Engineer: The target is a RusA family crossover junction endodeoxyribonuclease from Rhodopseudomonas palustris: MEIPFPIEFLVAGTPVSLQAKRRQSLDQWKSLVIAASREVLPDAHFATDGPLSVTLFYFPPGEMAGDVDNLIKPILDALGRHIYVDDRQIHRVVAQKFEPDDIFPFRAPSPTLEAALLAQKPILYVRLSDNPFEDLN

The starting minibinder is: SAKAEAISYMKRMIVASKKLGDRANEQYVRRMLAKAKRQKDQTWLERFADRGRDNAAMLEARVRAQ

Structure prediction before any mutation:
Amino acid sequence: MEIPFPIEFLVAGTPVSLQAKRRQSLDQWKSLVIAASREVLPDAHFATDGPLSVTLFYFPPGEMAGDVDNLIKPILDALGRHIYVDDRQIHRVVAQKFEPDDIFPFRAPSPTLEAALLAQKPILYVRLSDNPFEDLN
Amino acid sequence: SAKAEAISYMKRMIVASKKLGDRANEQYVRRMLAKAKRQKDQTWLERFADRGRDNAAMLEARVRAQ
Repeated sequence: MEIPFPIEFLVAGTPVSLQAKRRQSLDQWKSLVIAASREVLPDAHFATDGPLSVTLFYFPPGEMAGDVDNLIKPILDALGRHIYVDDRQIHRVVAQKFEPDDIFPFRAPSPTLEAALLAQKPILYVRLSDNPFEDLN
Repeated sequence: SAKAEAISYMKRMIVASKKLGDRANEQYVRRMLAKAKRQKDQTWLERFADRGRDNAAMLEARVRAQ
């Protein structure tokens, strides 16, 4: 079945950066990302080979210890195993943290994003879209 | 070759999709088969042969279970 873009999913856990000293921690994080994505993917799907936009909203339980850009590469590496063929397909990445004291200015959050807002922290919201102009419409 | 493998697995997926009555998936895999026949990118062909193997096996198992 074709991937029904846009897809959205949540990953429970603390993101692990490429600078992590233990390879096992990074691999475990990538496995969580992959497992969560499988809940919204068709059973018998192929990777897409078209352009994609990626949105990453991270909700830590307190002040985030690392930099928000450190989220990006491990997550993209994990998703590139089964959703897309080549990192060059990723035309746009939005990465943002939302700490507990931040004001959350979502006007009309999707059901998945709303679930992230209500969930126990830490939680990561992921959205993949095949529309390169998604936020301009 | 990866091309021959991808094509073979996609043909198996088409047959299984027909047996399951899943016309949408049959049409999807027919589009992917046409793309595979024209494809020259070896990385694409290898990825789709590997995925095609798992996909074909999954759909065939579902045919046996119905």

How does it sit?

Analyst: All structures and binding changes here are computational predictions, not observations. The binder's three helices lie against target loops. Its Met10, Met13, Tyr28, Phe48 and Arg51 gather around the target's Phe46. On helix 2, Arg31 and Lys35 form salt bridges with target Glu2 and Asp49, while helix 3 stretches from target Val85 to Asp43 and Ala44.

Engineer: What does Arg51 to Gln do in the binder's helix 3?

Analyst: Predicted affinity rises. Arginine hydrogen-bonds to target Asp43 and His45; glutamine instead bonds to the backbone of target Ala47 and His82, still touching Phe46. Binder Tyr28 and Met32 also gain contacts with that phenylalanine, so the shorter side chain may let the loop settle closer. This design becomes the parent sequence, the base for further substitutions.

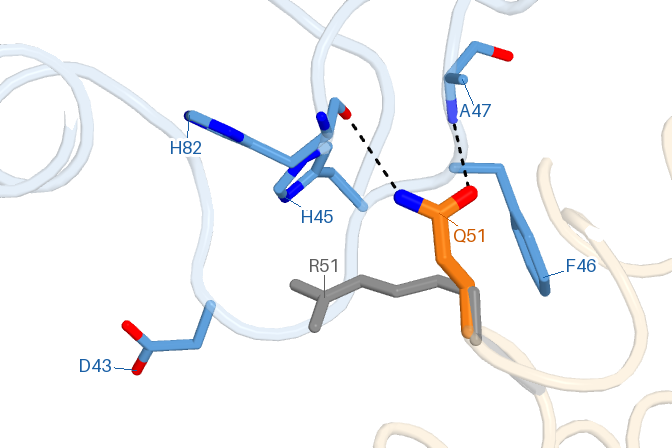
Arg51 to Gln, with the old side chain gray, the new one orange, and target Asp43, His45, Phe46, Ala47 and His82 blue. In every panel, a dashed line is a polar contact in that particular model; the text counts only contacts that most of the models share.

Engineer: And Asn55 to Tyr, a turn further along?

Analyst: Computed binding holds steady, so the parent sequence stays. Tyrosine keeps the hydrogen bond to the target's His45 backbone and adds packing against His45 and Phe46, but binder Leu59 loses target Ala44, perhaps offsetting that.

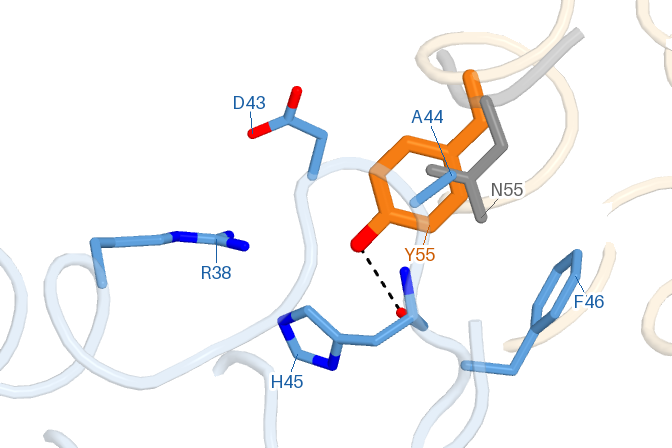
Asn55 to Tyr beside target Ala44, His45 and Phe46.

Engineer: What about Tyr28 to Arg in helix 2?

Analyst: That is a large predicted loss. Arginine still reaches target Met1 and Glu2 but gives up tyrosine's packing and backbone hydrogen bond with Phe46, and binder Arg31 loses its salt bridge. A new bond to the target's Ala44 backbone seems a poor replacement for the ring.

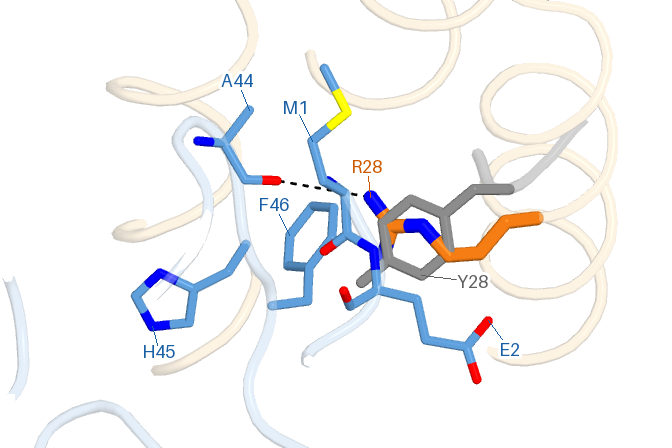
Tyr28 to Arg with target Met1, Glu2, Ala44 and Phe46.

Engineer: Phe48 to Trp, in helix 3?

Analyst: It is expected to enhance affinity, and joins the parent sequence. The larger ring keeps target Phe46, extends to Asp49 and hydrogen-bonds to the Ala47 backbone. Tryptophan's ring NH, which phenylalanine lacks, probably suits this mix of nonpolar surface and exposed backbone.

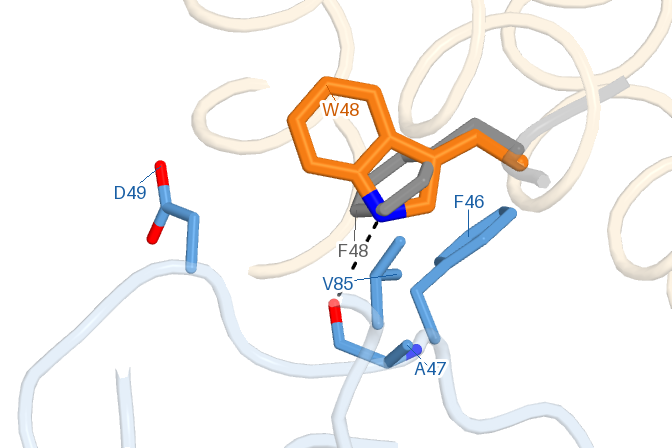
Phe48 to Trp among target Phe46, Ala47 and Asp49.

Engineer: How does Tyr28 to Ala fare?

Analyst: Computed binding goes down. Alanine touches only target Met1, abandoning Glu2 and Phe46. Binder Arg31 and Met32 pick up packing on target Glu2, but apparently cannot make up for the missing ring. Tyrosine stays.

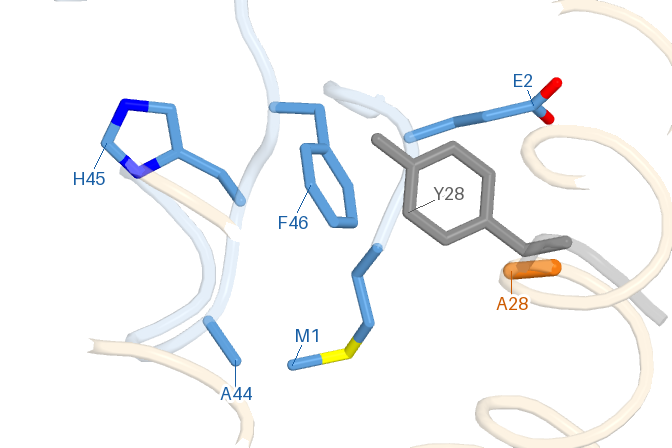
Tyr28 to Ala near target Met1, Glu2 and Phe46.

Engineer: And Asn55 to His?

Analyst: Predicted affinity falls sharply. Asparagine hydrogen-bonds to the backbone of target Ala44 and His45. The histidine design has no reliable placement on the target, so contacts cannot explain the loss.

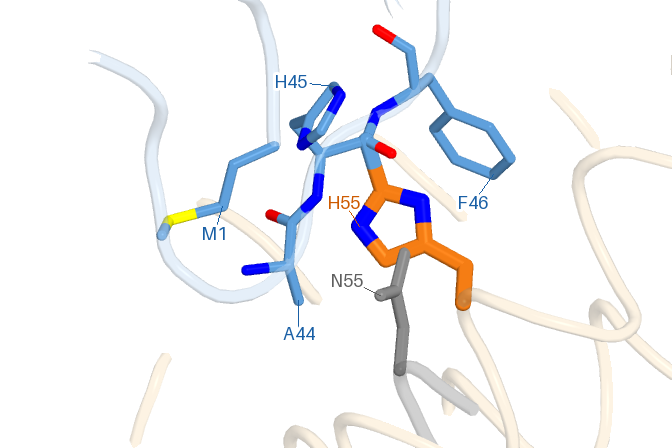
Asn55 to His with target Ala44, His45 and Phe46.

Engineer: What about Asn25 to Arg in helix 2?

Analyst: Predicted affinity is essentially unchanged. Arginine trades a hydrogen bond to the target's Met1 backbone for a backbone bond and salt bridge with Asp43. Binder Arg62 stops packing against that aspartate, so the changes may cancel.

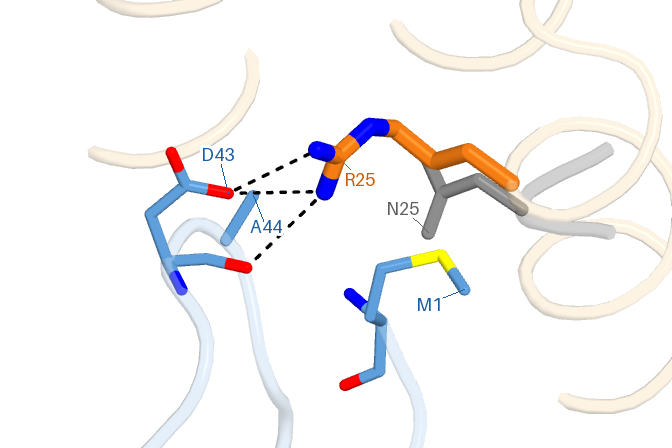
Asn25 to Arg alongside target Met1, Asp43 and Ala44.

Engineer: Asn55 to Phe?

Analyst: A large predicted loss, with no trustworthy bound arrangement to show what replaces asparagine's backbone bonds. Bulk alone is a doubtful explanation, since tyrosine is tolerated here, although in a parent sequence without Trp48. Asparagine stays.

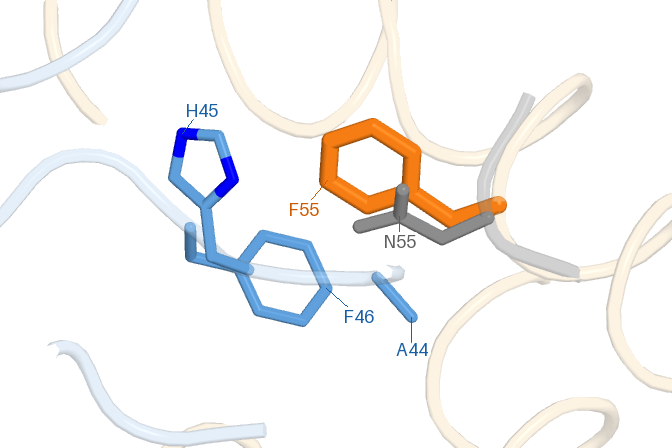
Asn55 to Phe, laid onto the earlier design's pose, with target Ala44, His45 and Phe46.

Engineer: What happens with Trp44 to Gln, early in helix 3?

Analyst: Computed binding barely moves. Glutamine keeps target Asp49 and Val85 but lets go of Asp86 and Gln89, suggesting that the big ring's extra reach contributes little. The parent sequence stands.

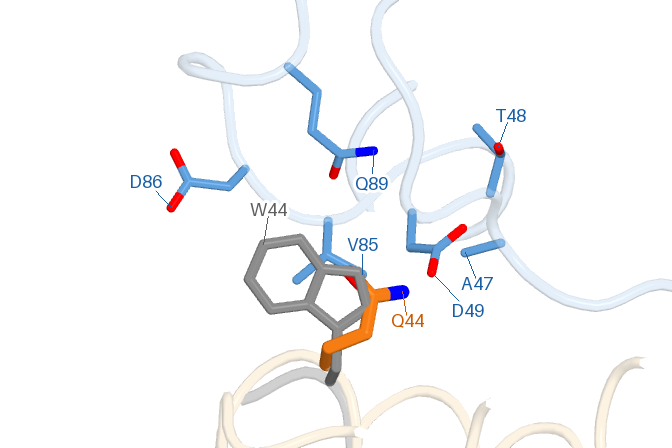
Trp44 to Gln facing target Asp49, Val85, Asp86 and Gln89.

Engineer: And Arg31 to Asn in helix 2?

Analyst: No real change in affinity is predicted. The salt bridge to target Glu2 disappears, and asparagine finds no lasting partner. Water may compete well enough for these charges to make the pairing dispensable.

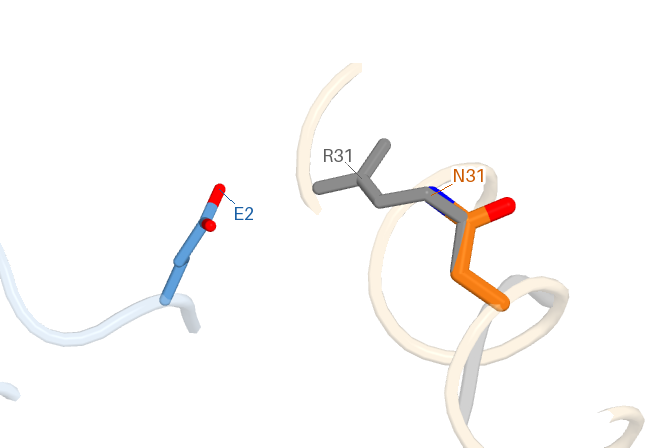
Arg31 to Asn opposite target Glu2.

Engineer: What about Trp44 to Ala together with Arg47 to Val?

Analyst: Computed binding goes up, and both enter the parent sequence. Binder Ala44 retains only target Val85, while Val47 rests against target Arg81 without arginine's backbone hydrogen bonds. Elsewhere, binder Gln39 gains a hydrogen bond to target Asp49, and binder Ala24 and Met58 gain packing. Smaller side chains may let helix 3 seat better, but neither substitution can be credited alone.

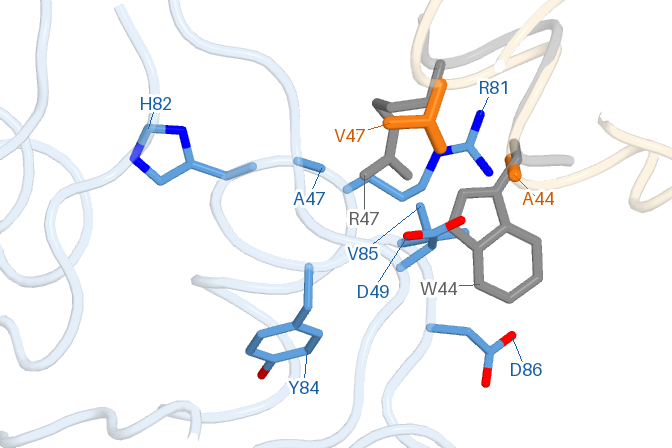
Trp44 to Ala and Arg47 to Val with target Asp49, Arg81, Tyr84 and Val85.

Engineer: Then the binder's new Ala44 to Ser?

Analyst: Predicted affinity stays level. Either small side chain touches target Val85, and the hydroxyl adds no new contact, so alanine remains.

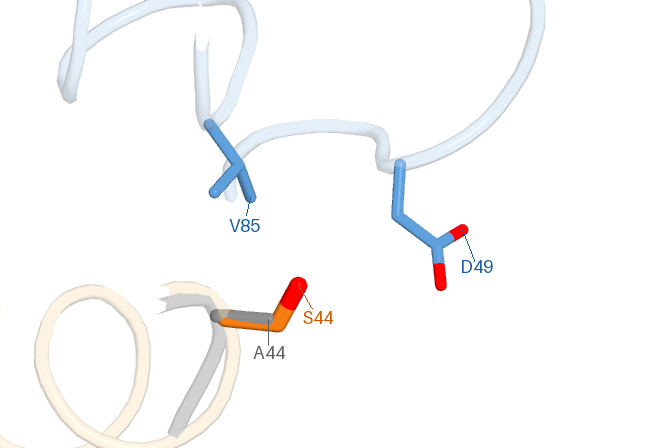
Ala44 to Ser beside target Asp49 and Val85.

Engineer: How about Asn25 to Leu?

Analyst: It makes little difference to computed binding. Leucine cannot make asparagine's hydrogen bond to the target's Met1 backbone and only grazes Met1 and Ala44, so that bond appears optional.

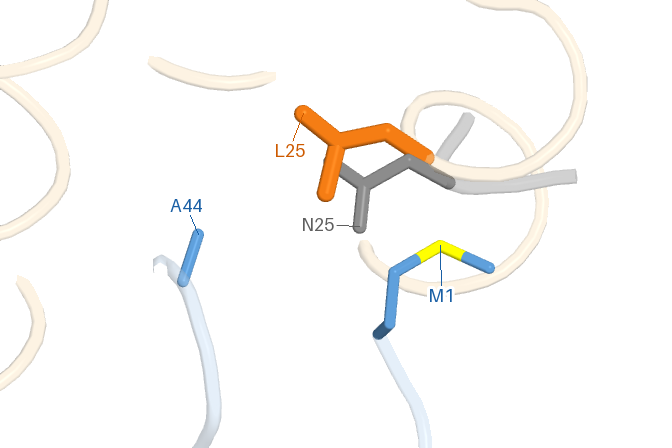
Asn25 to Leu near target Met1 and Ala44.

Engineer: Ala24 to Gly in helix 2, with Glu46 to Asp in helix 3?

Analyst: The pair is predicted to be neutral. Glycine loses most of alanine's contact with target Met1, and either acid merely brushes target Arg81. Both positions look peripheral.

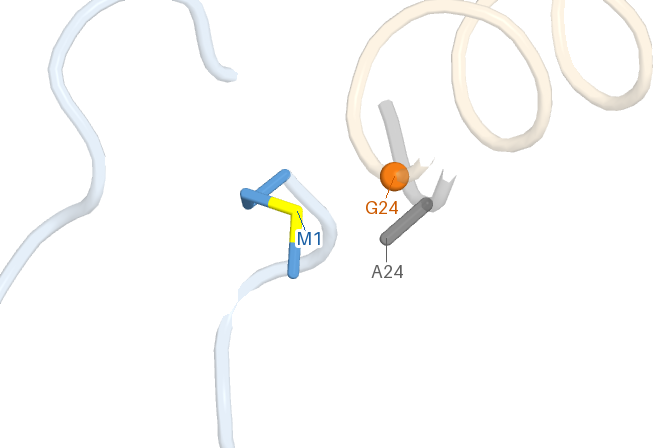
Ala24 to Gly next to target Met1.

Engineer: And Arg62 to His, near the end of helix 3?

Analyst: Expected affinity is about the same. Histidine gives up arginine's packing and salt bridge with target Asp43, suggesting that this charge pair at the edge also matters little.

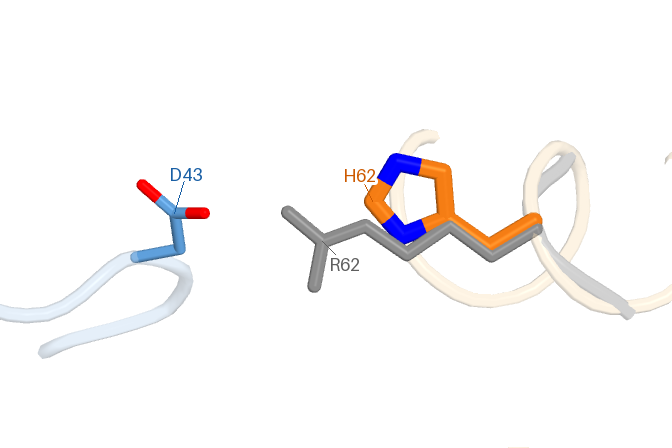
Arg62 to His with target Asp43.

Engineer: What does Asn25 to Trp do?

Analyst: Computed binding is again flat. The ring lies against target Met1 and Ala44 in place of the backbone hydrogen bond, while binder Leu59 loses that alanine. One contact may simply replace another.

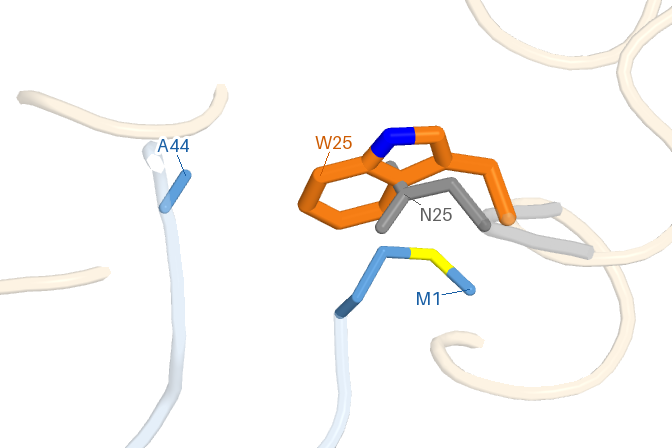
Asn25 to Trp alongside target Met1 and Ala44.

Engineer: Tyr28 to Phe, combined with Asp50 to Gly in helix 3?

Analyst: Together they leave predicted affinity where it is. Phenylalanine keeps the packing on target Met1, Glu2 and Phe46 without tyrosine's hydrogen bond, and glycine drops a salt bridge to target Arg81. Set beside the arginine and alanine designs, this suggests that position 28 depends on its ring more than its hydroxyl.

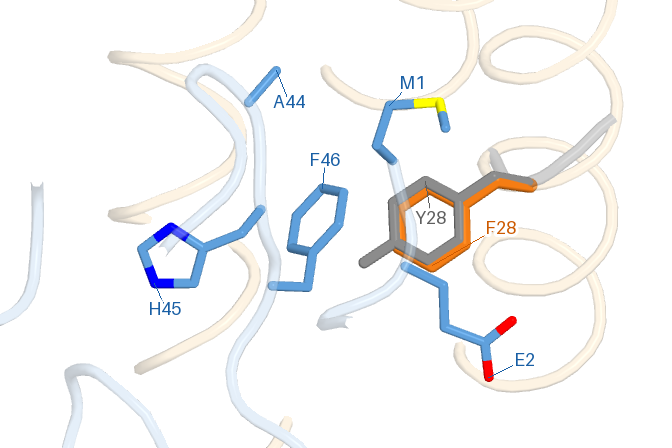
Tyr28 to Phe among target Met1, Glu2 and Phe46.

Engineer: And Asn25 to Tyr with Thr43 to Ile?

Analyst: Neither a gain nor a loss is predicted. Tyrosine moves the backbone hydrogen bond from target Met1 to Ala44, while binder Met58 and Leu59 lose some packing nearby. Isoleucine, at the start of helix 3, touches target Val85 as threonine does. Neither is carried forward.

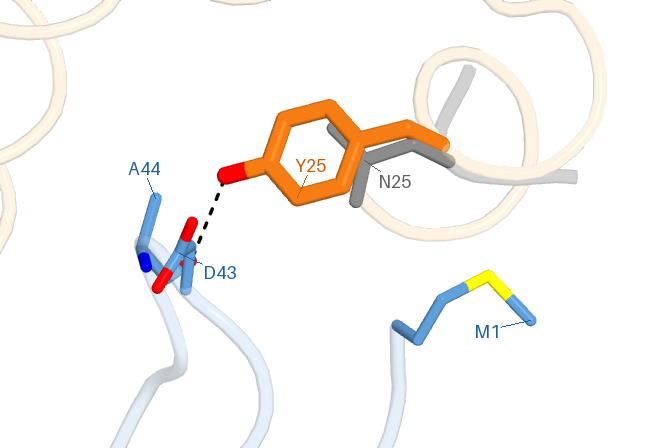
Asn25 to Tyr with target Met1, Asp43 and Ala44.

Engineer: What about Met10 to Leu in helix 1, with Gln51 to Val?

Analyst: This design is expected to reduce affinity. Both new residues still meet target Phe46, but valine cannot make glutamine's hydrogen bonds to the backbone of target Ala47 and His82. That is a plausible cause, though the leucine may contribute.

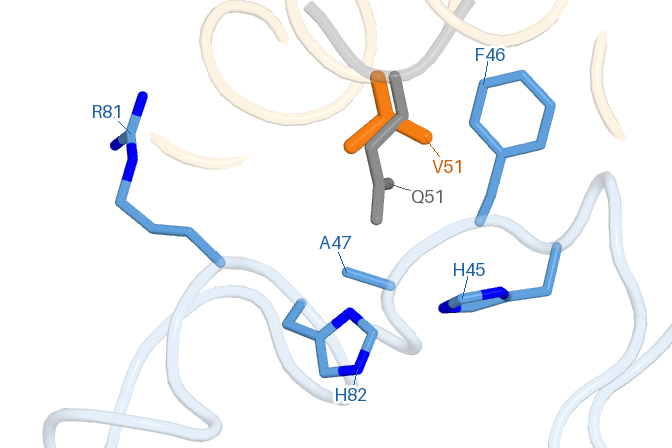
Gln51 to Val beside target Phe46, Ala47 and His82.

Engineer: Which design comes out best overall?

Analyst: The one carrying Arg51 to Gln, Phe48 to Trp, Trp44 to Ala and Arg47 to Val, a large predicted gain over the start: SAKAEAISYMKRMIVASKKLGDRANEQYVRRMLAKAKRQKDQTALEVWADQGRDNAAMLEARVRAQ

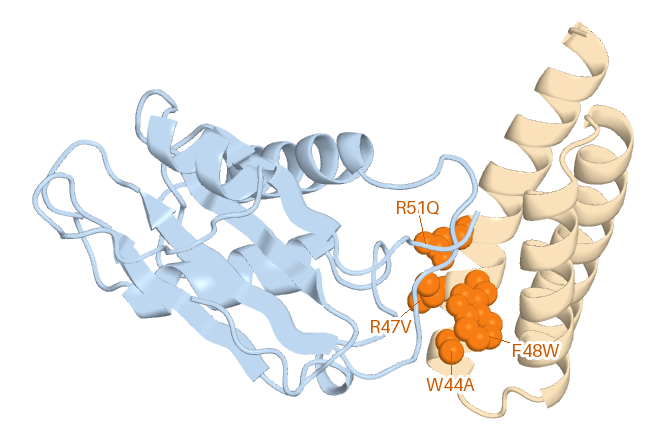
The final complex, with the target pale blue, the binder pale orange and side chains that differ from the start as orange spheres.

Engineer: So what does this target want from a binder?

Analyst: The predictions favor enclosing the target's Phe46 while hydrogen-bonding to the nearby loop backbone. On the binder, that means an aromatic ring at 28, tryptophan at 48 and glutamine at 51, with Met10, Met13 and Met32 completing the packing. Asparagine is the safest choice at 55, and smaller side chains at 44 and 47 are favored as a pair, facing target Val85 and Arg81.

They disfavor arginine or alanine at 28, histidine or phenylalanine at 55, and valine at 51 combined with leucine at 10. Position 25 accepts varied side chains, and the salt bridges from binder positions 31, 50 and 62 each appear dispensable, so extra contacts at the rim offer little predicted gain.